# Substitutions in a nanobody directed at a bacterial acetyltransferase

The target was the ribosomal protein S18-alanine N-acetyltransferase of Lactobacillales.

Target sequence: MQIDHLDYQWAKTQDSKDLGKMATDIHASLHQAFSTDLSWSANAIDASLNNPYHHFFIMRDPANLEIVGLAHFQLIFDEVELFNIAILPDYRRQGLSYRLLEEALLYFAQNKGKLVTLEVRSRNQAARQLYEKLAFKQIASRPNYYPVDLDDAIIYQRNLLDKI

Starting nanobody sequence: EVQLVESGGGVVQPGGSLRLSCAASGFTIRSSQMSWVRQAPGKGPEWVSSILPRDGRTLYADSVKGRFTISRDNSKNTLYLQMNSLRPEDTALYYCAKEDRGGMPFLDYSSQGTLVTVSS

Co-folded model of the target and the binder:
């Protein structure tokens, strides 16, 4: 698996059509990863690729170059937030989420990041176990945060200055 | 149901001002990262500004820093974009967007947007 970092400096080297195609490819992977019929515009992803605070880490299968995993972050000064992580269903249970996040966290540690924060549904046990393996610690919860099922949001945080 | 409805666009001369509104329902804007995105005719979408959840820190694209101000009124569940010193290159369809976290981007429907035209 090959991991590419797509940030604002990379985006500035692309013309509008190439960015649009990348946004479409990312959108297709997210749709497939979550198996959802929800309408979600590739335009929002395109705008995020041009956002100087946003960072994407894209994992591709070298056999066919398809996007099989991605992680989307925001870095503001020294604060990192994980927005989304997704691995295609057929590629799960192979440690790819761990590898993808580990590479991203190393990048942020080397590039001014000090603290990484994320929110996750309390009921998402697989994601919570992944984050705990990556030395994230629960620091808070927000009860009934998610409106449909009233699930709690669990806030995890990792200090990148701490040694593993 | 999540809905976002933009308003306040129009035609102004260069140097003019407009205030855009985005009325949100189905979620609490204070708890979400909210953004403005614009798309000029024949161009790709461009991120303009974001306001962070809870503490309300603001971020701006370099092209609008010092001229545009993002804000919100949590009691009205409404997002605003104050646009001053408008230029012809600010001509675009403006959308508000909710940025999702911890999973798939949620129902972050851009509505039809609100058109801003800056011309003499």

All structures and binding outcomes described here were computed, and none was measured.

1. The binder substitution Gln33Leu removed an amide that hydrogen-bonded to target Gln74. Predicted affinity was far lower, and the starting design was kept. The variant could not be placed reliably on the target, probably because leucine cannot supply a polar partner for the Gln74 amide.

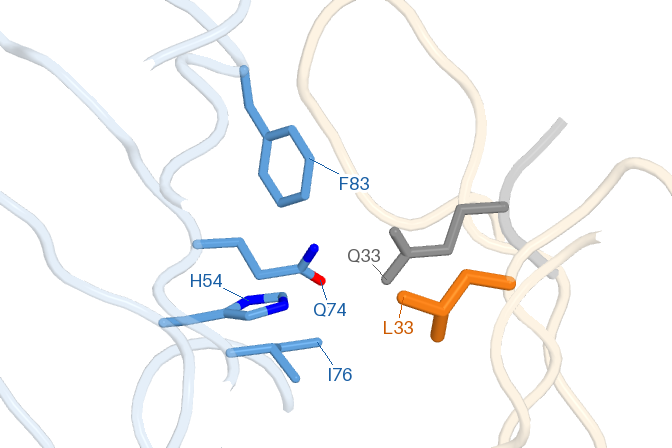
Gln33Leu near target His54, Gln74, Ile76 and Phe83, with the old side chain gray, the new one orange and target residues blue. Each close-up shows one of several predicted models, with close polar atoms joined by dashes; the text counts only contacts that most of the models share.

2. Ser31Asp+Gly103Gln replaced a serine that lay against target Tyr145, bonding to it through the backbone, and a glycine that grazed target Phe34, Phe83 and Asn84. The calculation favored the pair, which became the best design so far. Binder Asp31 kept the backbone bond, while Gln103 hydrogen-bonded to target Arg121 and rested against Tyr146. These added contacts may explain the gain, although neither substitution was tested alone.

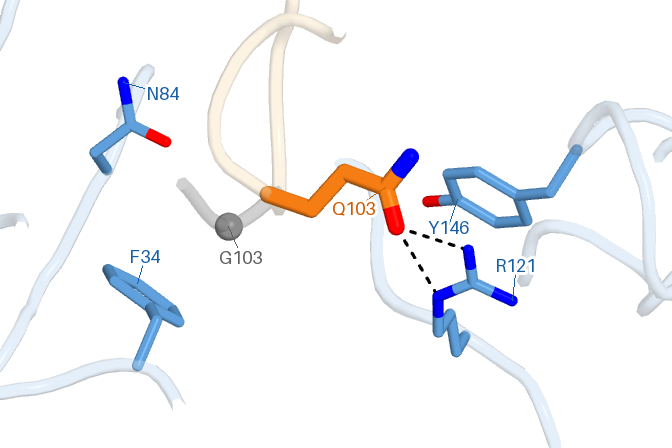
Gly103Gln with target Phe34, Asn84, Arg121 and Tyr146.

3. Gln33Asn+Met104Gly shortened the amide bonded to target Gln74 and removed a side chain nestled among target Leu30, Phe34, Leu38 and Trp40. The combination was predicted to be damaging. Binder Asn33 still bonded to Gln74, backbone hydrogen bonds linked Gly104 to target Asn84 and Arg101 to target Tyr146, and binder Gln103 leaned on target Arg121. Either the shorter amide or the lost hydrophobic packing could have outweighed these additions.

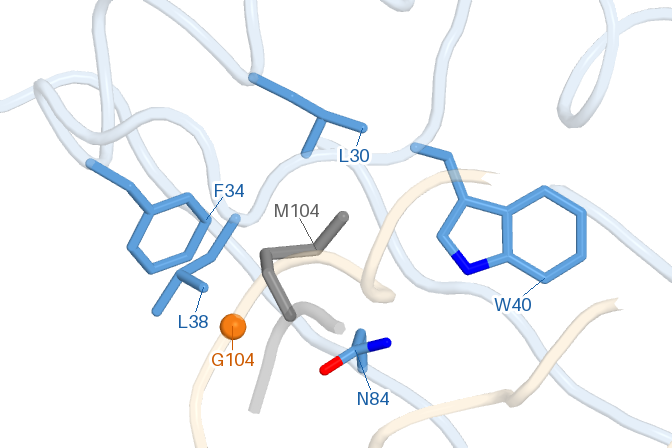
Met104Gly with target Leu30, Phe34, Leu38, Trp40 and Asn84.

4. Gln33Leu+Met104Gly altered the same two residues, the partners of target Gln74 and of the hydrophobic patch around target Phe34. It was strongly disfavored by the calculation. No dependable binding arrangement emerged, as in trial 1, so the leucine alone could account for the result.

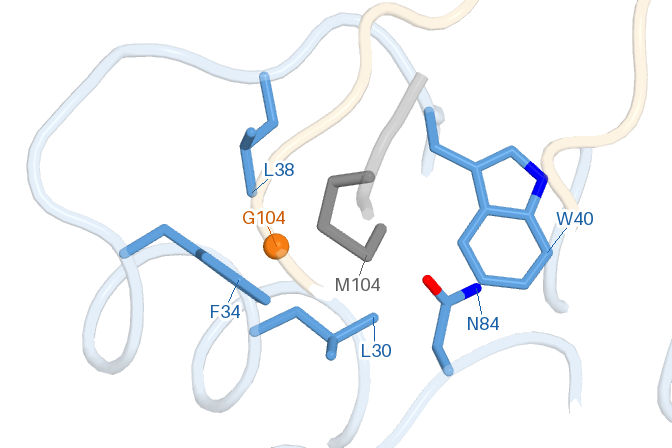
Met104Gly, overlaid on the earlier pose, with target Leu30, Phe34, Leu38 and Trp40.

5. Met104Gly by itself removed the methionine from among target Leu30, Phe34, Leu38 and Trp40. Predicted affinity was essentially unchanged, and the substitution was not carried forward. The glycine only brushed target Phe34, Asn84 and Arg121. The methionine's packing thus appeared dispensable, which pointed to Gln33Asn as the likelier liability in trial 3.

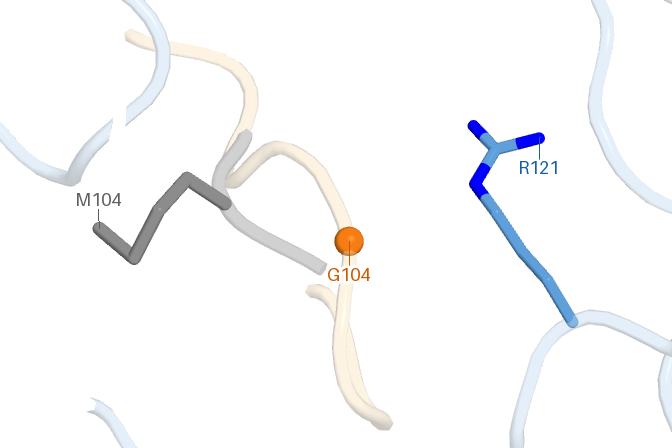
Met104Gly near target Arg121, with the old binder overlaid on the new pose.

6. Glu99Ser replaced an acid in only marginal contact with target His54 and Phe83. It was predicted to be severely damaging. The serine lay against Phe83, but the nanobody shifted and its Arg101 lost contact with that ring. The glutamate may have helped to organize the binding loop, a role its sparse target contacts would not reveal.

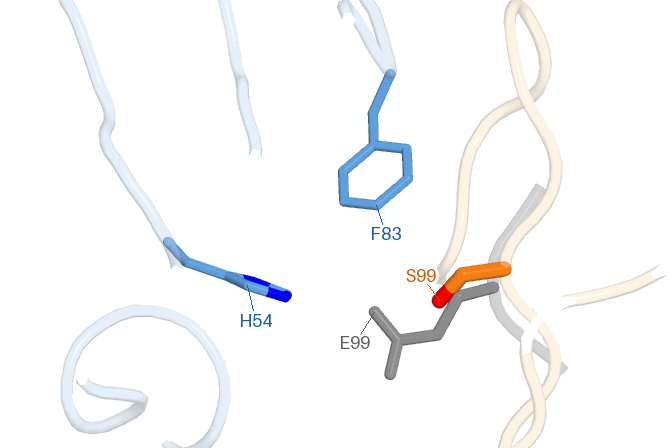
Glu99Ser with target His54 and Phe83.

7. Leu59Ile+Leu107His changed one leucine resting on target Tyr53 and Ile76 and another that scarcely reached target Ser39. The pair was predicted to be tolerated, without gain, and was not retained. Binder Ile59 kept both partners, as might be expected of a leucine isomer. His107 lay against target Ser39 and hydrogen-bonded to it, with no evident net benefit.

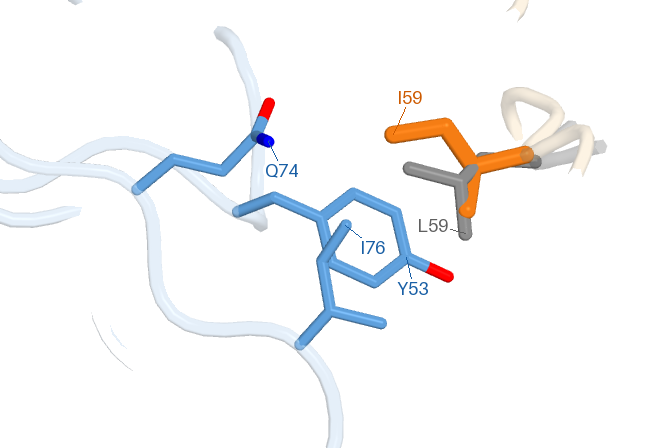
Leu59Ile with target Tyr53, Gln74 and Ile76.

8. Leu59Tyr+Phe106His enlarged the residue on target Tyr53 and Ile76 and replaced a phenylalanine lightly touching target Ser39 and Trp40. Predicted affinity fell far below that of the best design so far. The modelled complex was too uncertain to assign contacts. Crowding at binder position 59 and greater polarity at 106 were both plausible causes.

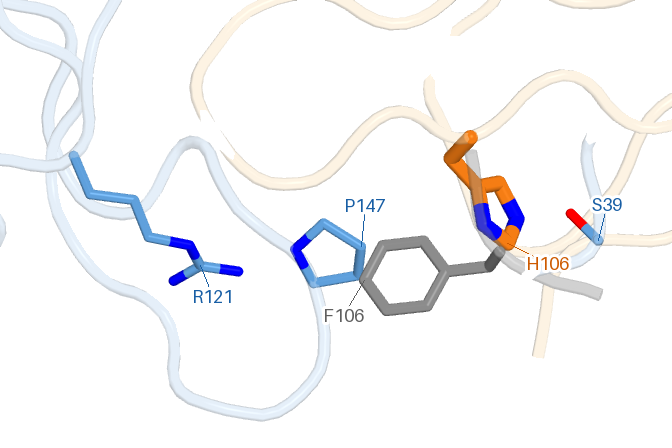
Phe106His, overlaid on the earlier pose, with target Ser39, Arg121 and Pro147.

9. Arg57Asn+Leu59Gly exchanged an arginine salt-bridged to target Glu79 and the leucine against target Tyr53 and Ile76. The calculation strongly disfavored the variant and found no reliable placement for it. Losing a charge pair and a neighboring hydrophobic contact probably left this region unsupported, though their shares could not be separated.

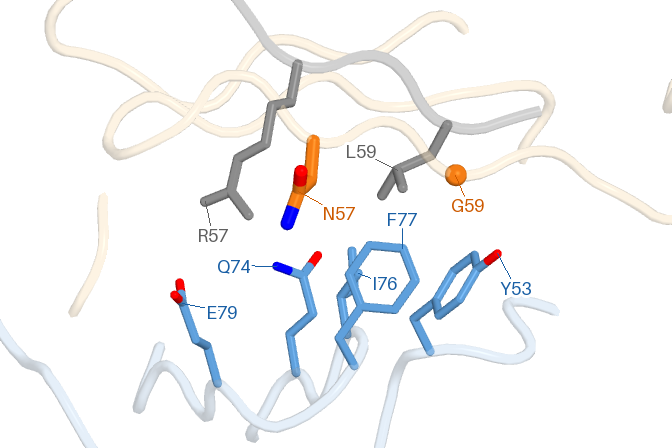
Arg57Asn+Leu59Gly with target Tyr53, Gln74, Ile76, Phe77 and Glu79.

10. Gln103Met replaced the amide that bonded to target Arg121 and lay against Tyr146. Predicted affinity was lower. The methionine instead contacted target Ile85 and Ala127, and binder Leu107 gained a backbone hydrogen bond with target Trp40. These apparently did not compensate for the loss of a hydrogen-bonding side chain.

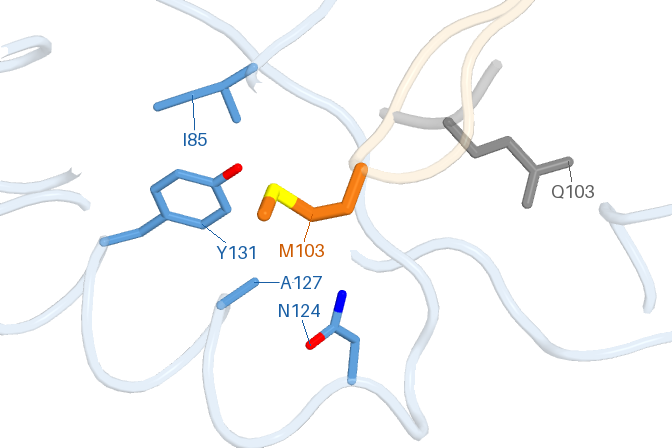
Gln103Met with target Ile85, Asn124, Ala127 and Tyr131, the old binder overlaid on the new pose.

11. Leu59Met put an unbranched side chain in place of the leucine on target Tyr53 and Ile76. It was disfavored by the calculation. Methionine touched the same residues, so the contacts did not explain the difference; a compact, branched side chain may simply have fitted better.

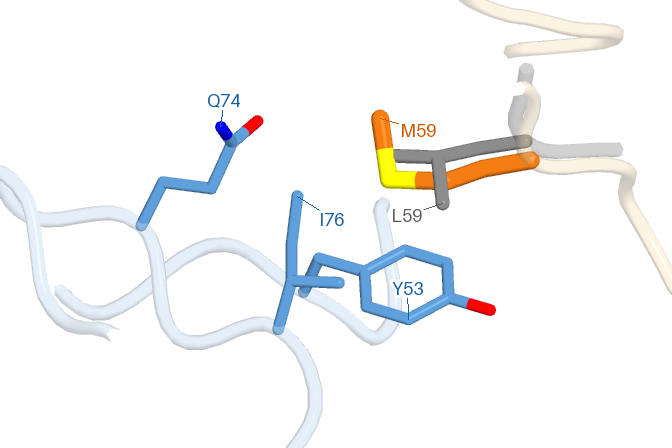
Leu59Met with target Tyr53, Gln74 and Ile76.

12. Leu52Asn+Arg101Glu altered a leucine against target Ile76 and an arginine that lay across target Glu81, Phe83 and Glu119, salt-bridging to Glu81. The pair was predicted to be highly damaging, and no credible complex was obtained. Repulsion between the new acid and the target's glutamates was a likely cause, but the polar residue at binder position 52 may also have contributed.

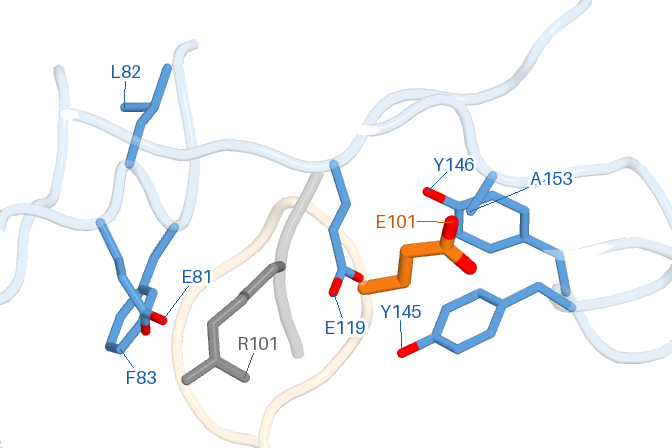
Arg101Glu, overlaid on the earlier pose, with target Glu81, Phe83 and Glu119.

13. Asp100His replaced an aspartate that only skimmed target Phe83 and Asn84. It was predicted to be advantageous and was incorporated into the best design so far. The histidine formed a backbone hydrogen bond to Asn84. Since that bond did not involve its side chain, the benefit may have come from a better-seated loop or from removing negative charge near an acidic surface.

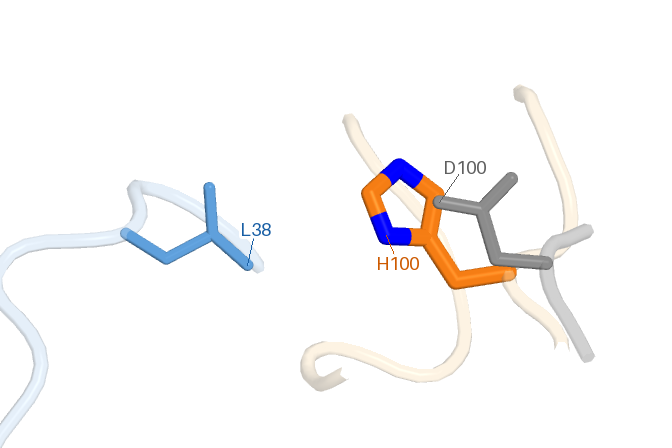
Asp100His with target Leu38.

14. Leu59Phe+Glu99Val changed the leucine on target Tyr53 and Ile76 and the glutamate at the fringe of target His54 and Phe83. Predicted affinity was much lower. Binder Phe59 kept both partners and Val99 met target Phe83. Binder Arg101 gained a salt bridge to target Glu119, Gln103 traded target Tyr146 for a hydrogen bond to Asn124, and Phe106 left target Leu70. Trial 6 suggested that losing the glutamate could suffice, although the bulkier ring was not cleared.

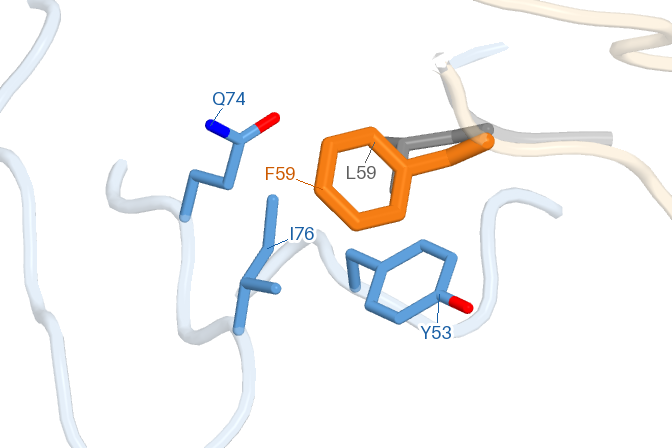
Leu59Phe with target Tyr53, Gln74 and Ile76.

15. Arg101Lys+Tyr109Leu replaced the arginine on target Glu81, Phe83 and Glu119 and a tyrosine with no consistent target contact. The calculation was indifferent to the pair, which was not adopted. Binder Lys101 preserved the packing and the Glu81 salt bridge, suggesting that either cation could serve. Leu109 reached target Ala44, while binder Gln103 lost a backbone bond to target Asn84 and Phe106 lost target Leu70.

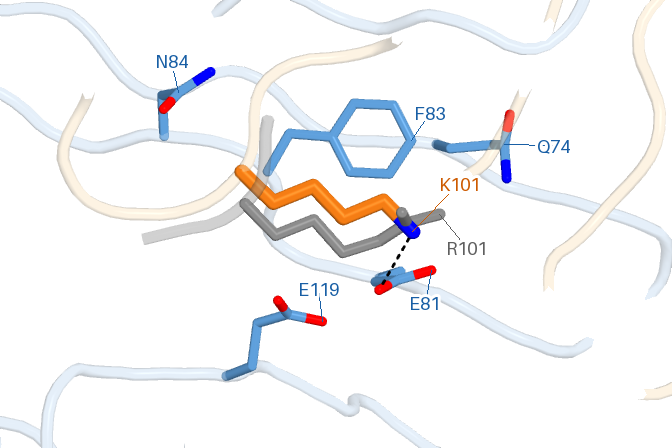
Arg101Lys with target Glu81, Phe83, Asn84 and Glu119.

16. Met104Gly+Asp108Tyr removed the methionine, by then resting on target Phe34, and an aspartate that grazed target Trp40. Predicted affinity was higher, and the variant became the best design so far. Binder Tyr108 lay against target Trp40 and Ala44 with a backbone bond to Ser39. Gly104 took over the backbone bond to target Asn84 from His100, which now contacted target His72 and Phe83 and hydrogen-bonded to His72. Binder Val37 and Gln103 lost their respective contacts with target Ala47 and Tyr146. Because Met104Gly alone had been neutral, the tyrosine probably contributed, though that test used an earlier background.

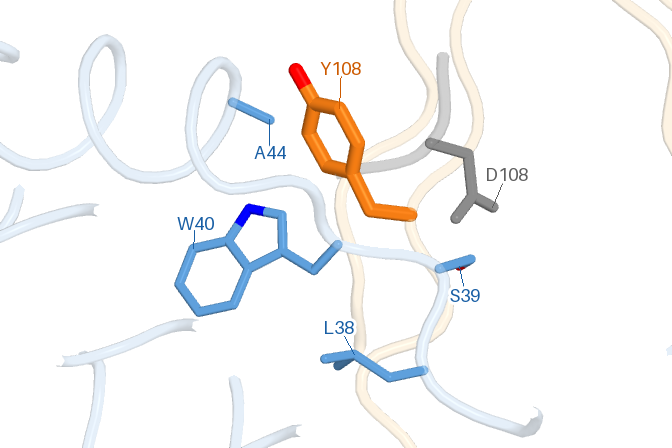
Asp108Tyr with target Leu38, Ser39, Trp40 and Ala44.

17. Arg101Phe put an aromatic ring in place of the arginine that salt-bridged to target Glu81 and also touched Phe83 and Glu119. The calculation strongly disfavored it. The ring kept those neighbors without the salt bridge, and binder Val2, His100 and Gln103 lost contact with target Pro147, Trp40 and Ala127, respectively. This acidic site therefore seemed to require positive charge as well as bulk.

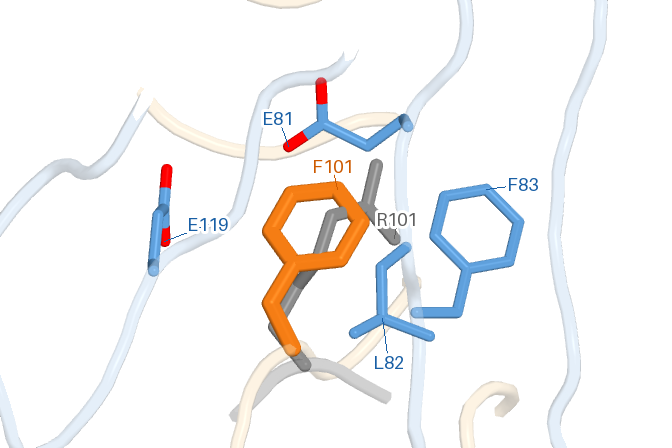
Arg101Phe with target Glu81, Leu82, Phe83 and Glu119.

18. Glu99Leu+Gly104Phe replaced the glutamate now lying against target Phe83 and the glycine whose backbone bonded to target Asn84. The pair was predicted to be damaging. Binder Leu99 kept target Phe83 and Phe104 reached target Phe34, but the nanobody moved. Its His100 gave up target Trp40 and the His72 hydrogen bond for a backbone bond to Asn84, its Arg101 gained a salt bridge to target Glu119, and its Val2 left target Pro147. The shift recalled trial 6 and may again have reflected the missing glutamate, although neither substitution was isolated.

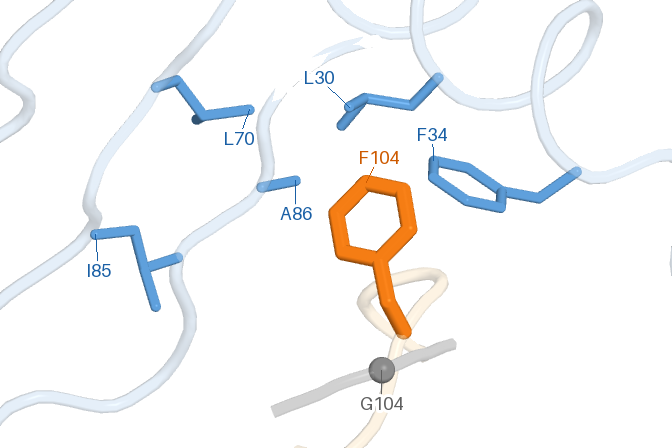
Gly104Phe with target Leu30, Phe34, Leu70, Ile85 and Ala86.

The best design overall came from trial 16 and carried Ser31Asp+Asp100His+Gly103Gln+Met104Gly+Asp108Tyr. Its predicted affinity was far higher than that of the starting design, and its interface was modelled with confidence.

Final nanobody sequence: EVQLVESGGGVVQPGGSLRLSCAASGFTIRDSQMSWVRQAPGKGPEWVSSILPRDGRTLYADSVKGRFTISRDNSKNTLYLQMNSLRPEDTALYYCAKEHRGQGPFLYYSSQGTLVTVSS

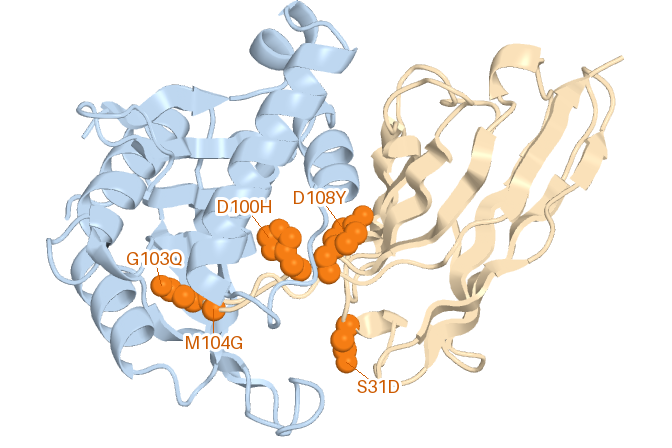
The final complex, with the target pale blue, the binder pale orange and side chains that differ from the start as orange spheres.

The predictions favored a binder that matched the mixed chemistry of the target's strands. Binder position 101 called for arginine or lysine opposite target Glu81, position 33 for glutamine opposite target Gln74, and position 59 for leucine or isoleucine on target Tyr53 and Ile76. Binder Leu52 and Arg57 complemented target Ile76 and Glu79, although they were varied only in paired substitutions.

In the binder's long loop, the calculation favored glutamate at 99, histidine at 100 and glutamine over methionine at 103. The best design also placed its aromatic Phe106 and Tyr108 around target Trp40, while position 104 needed no side chain. The predictions argued against removing the positive charge at binder position 101, replacing Glu99, or putting leucine at 33 or methionine at 59. On the weaker evidence of paired substitutions, they also discouraged asparagine at 33, glycine or aromatic residues at 59, and histidine at 106.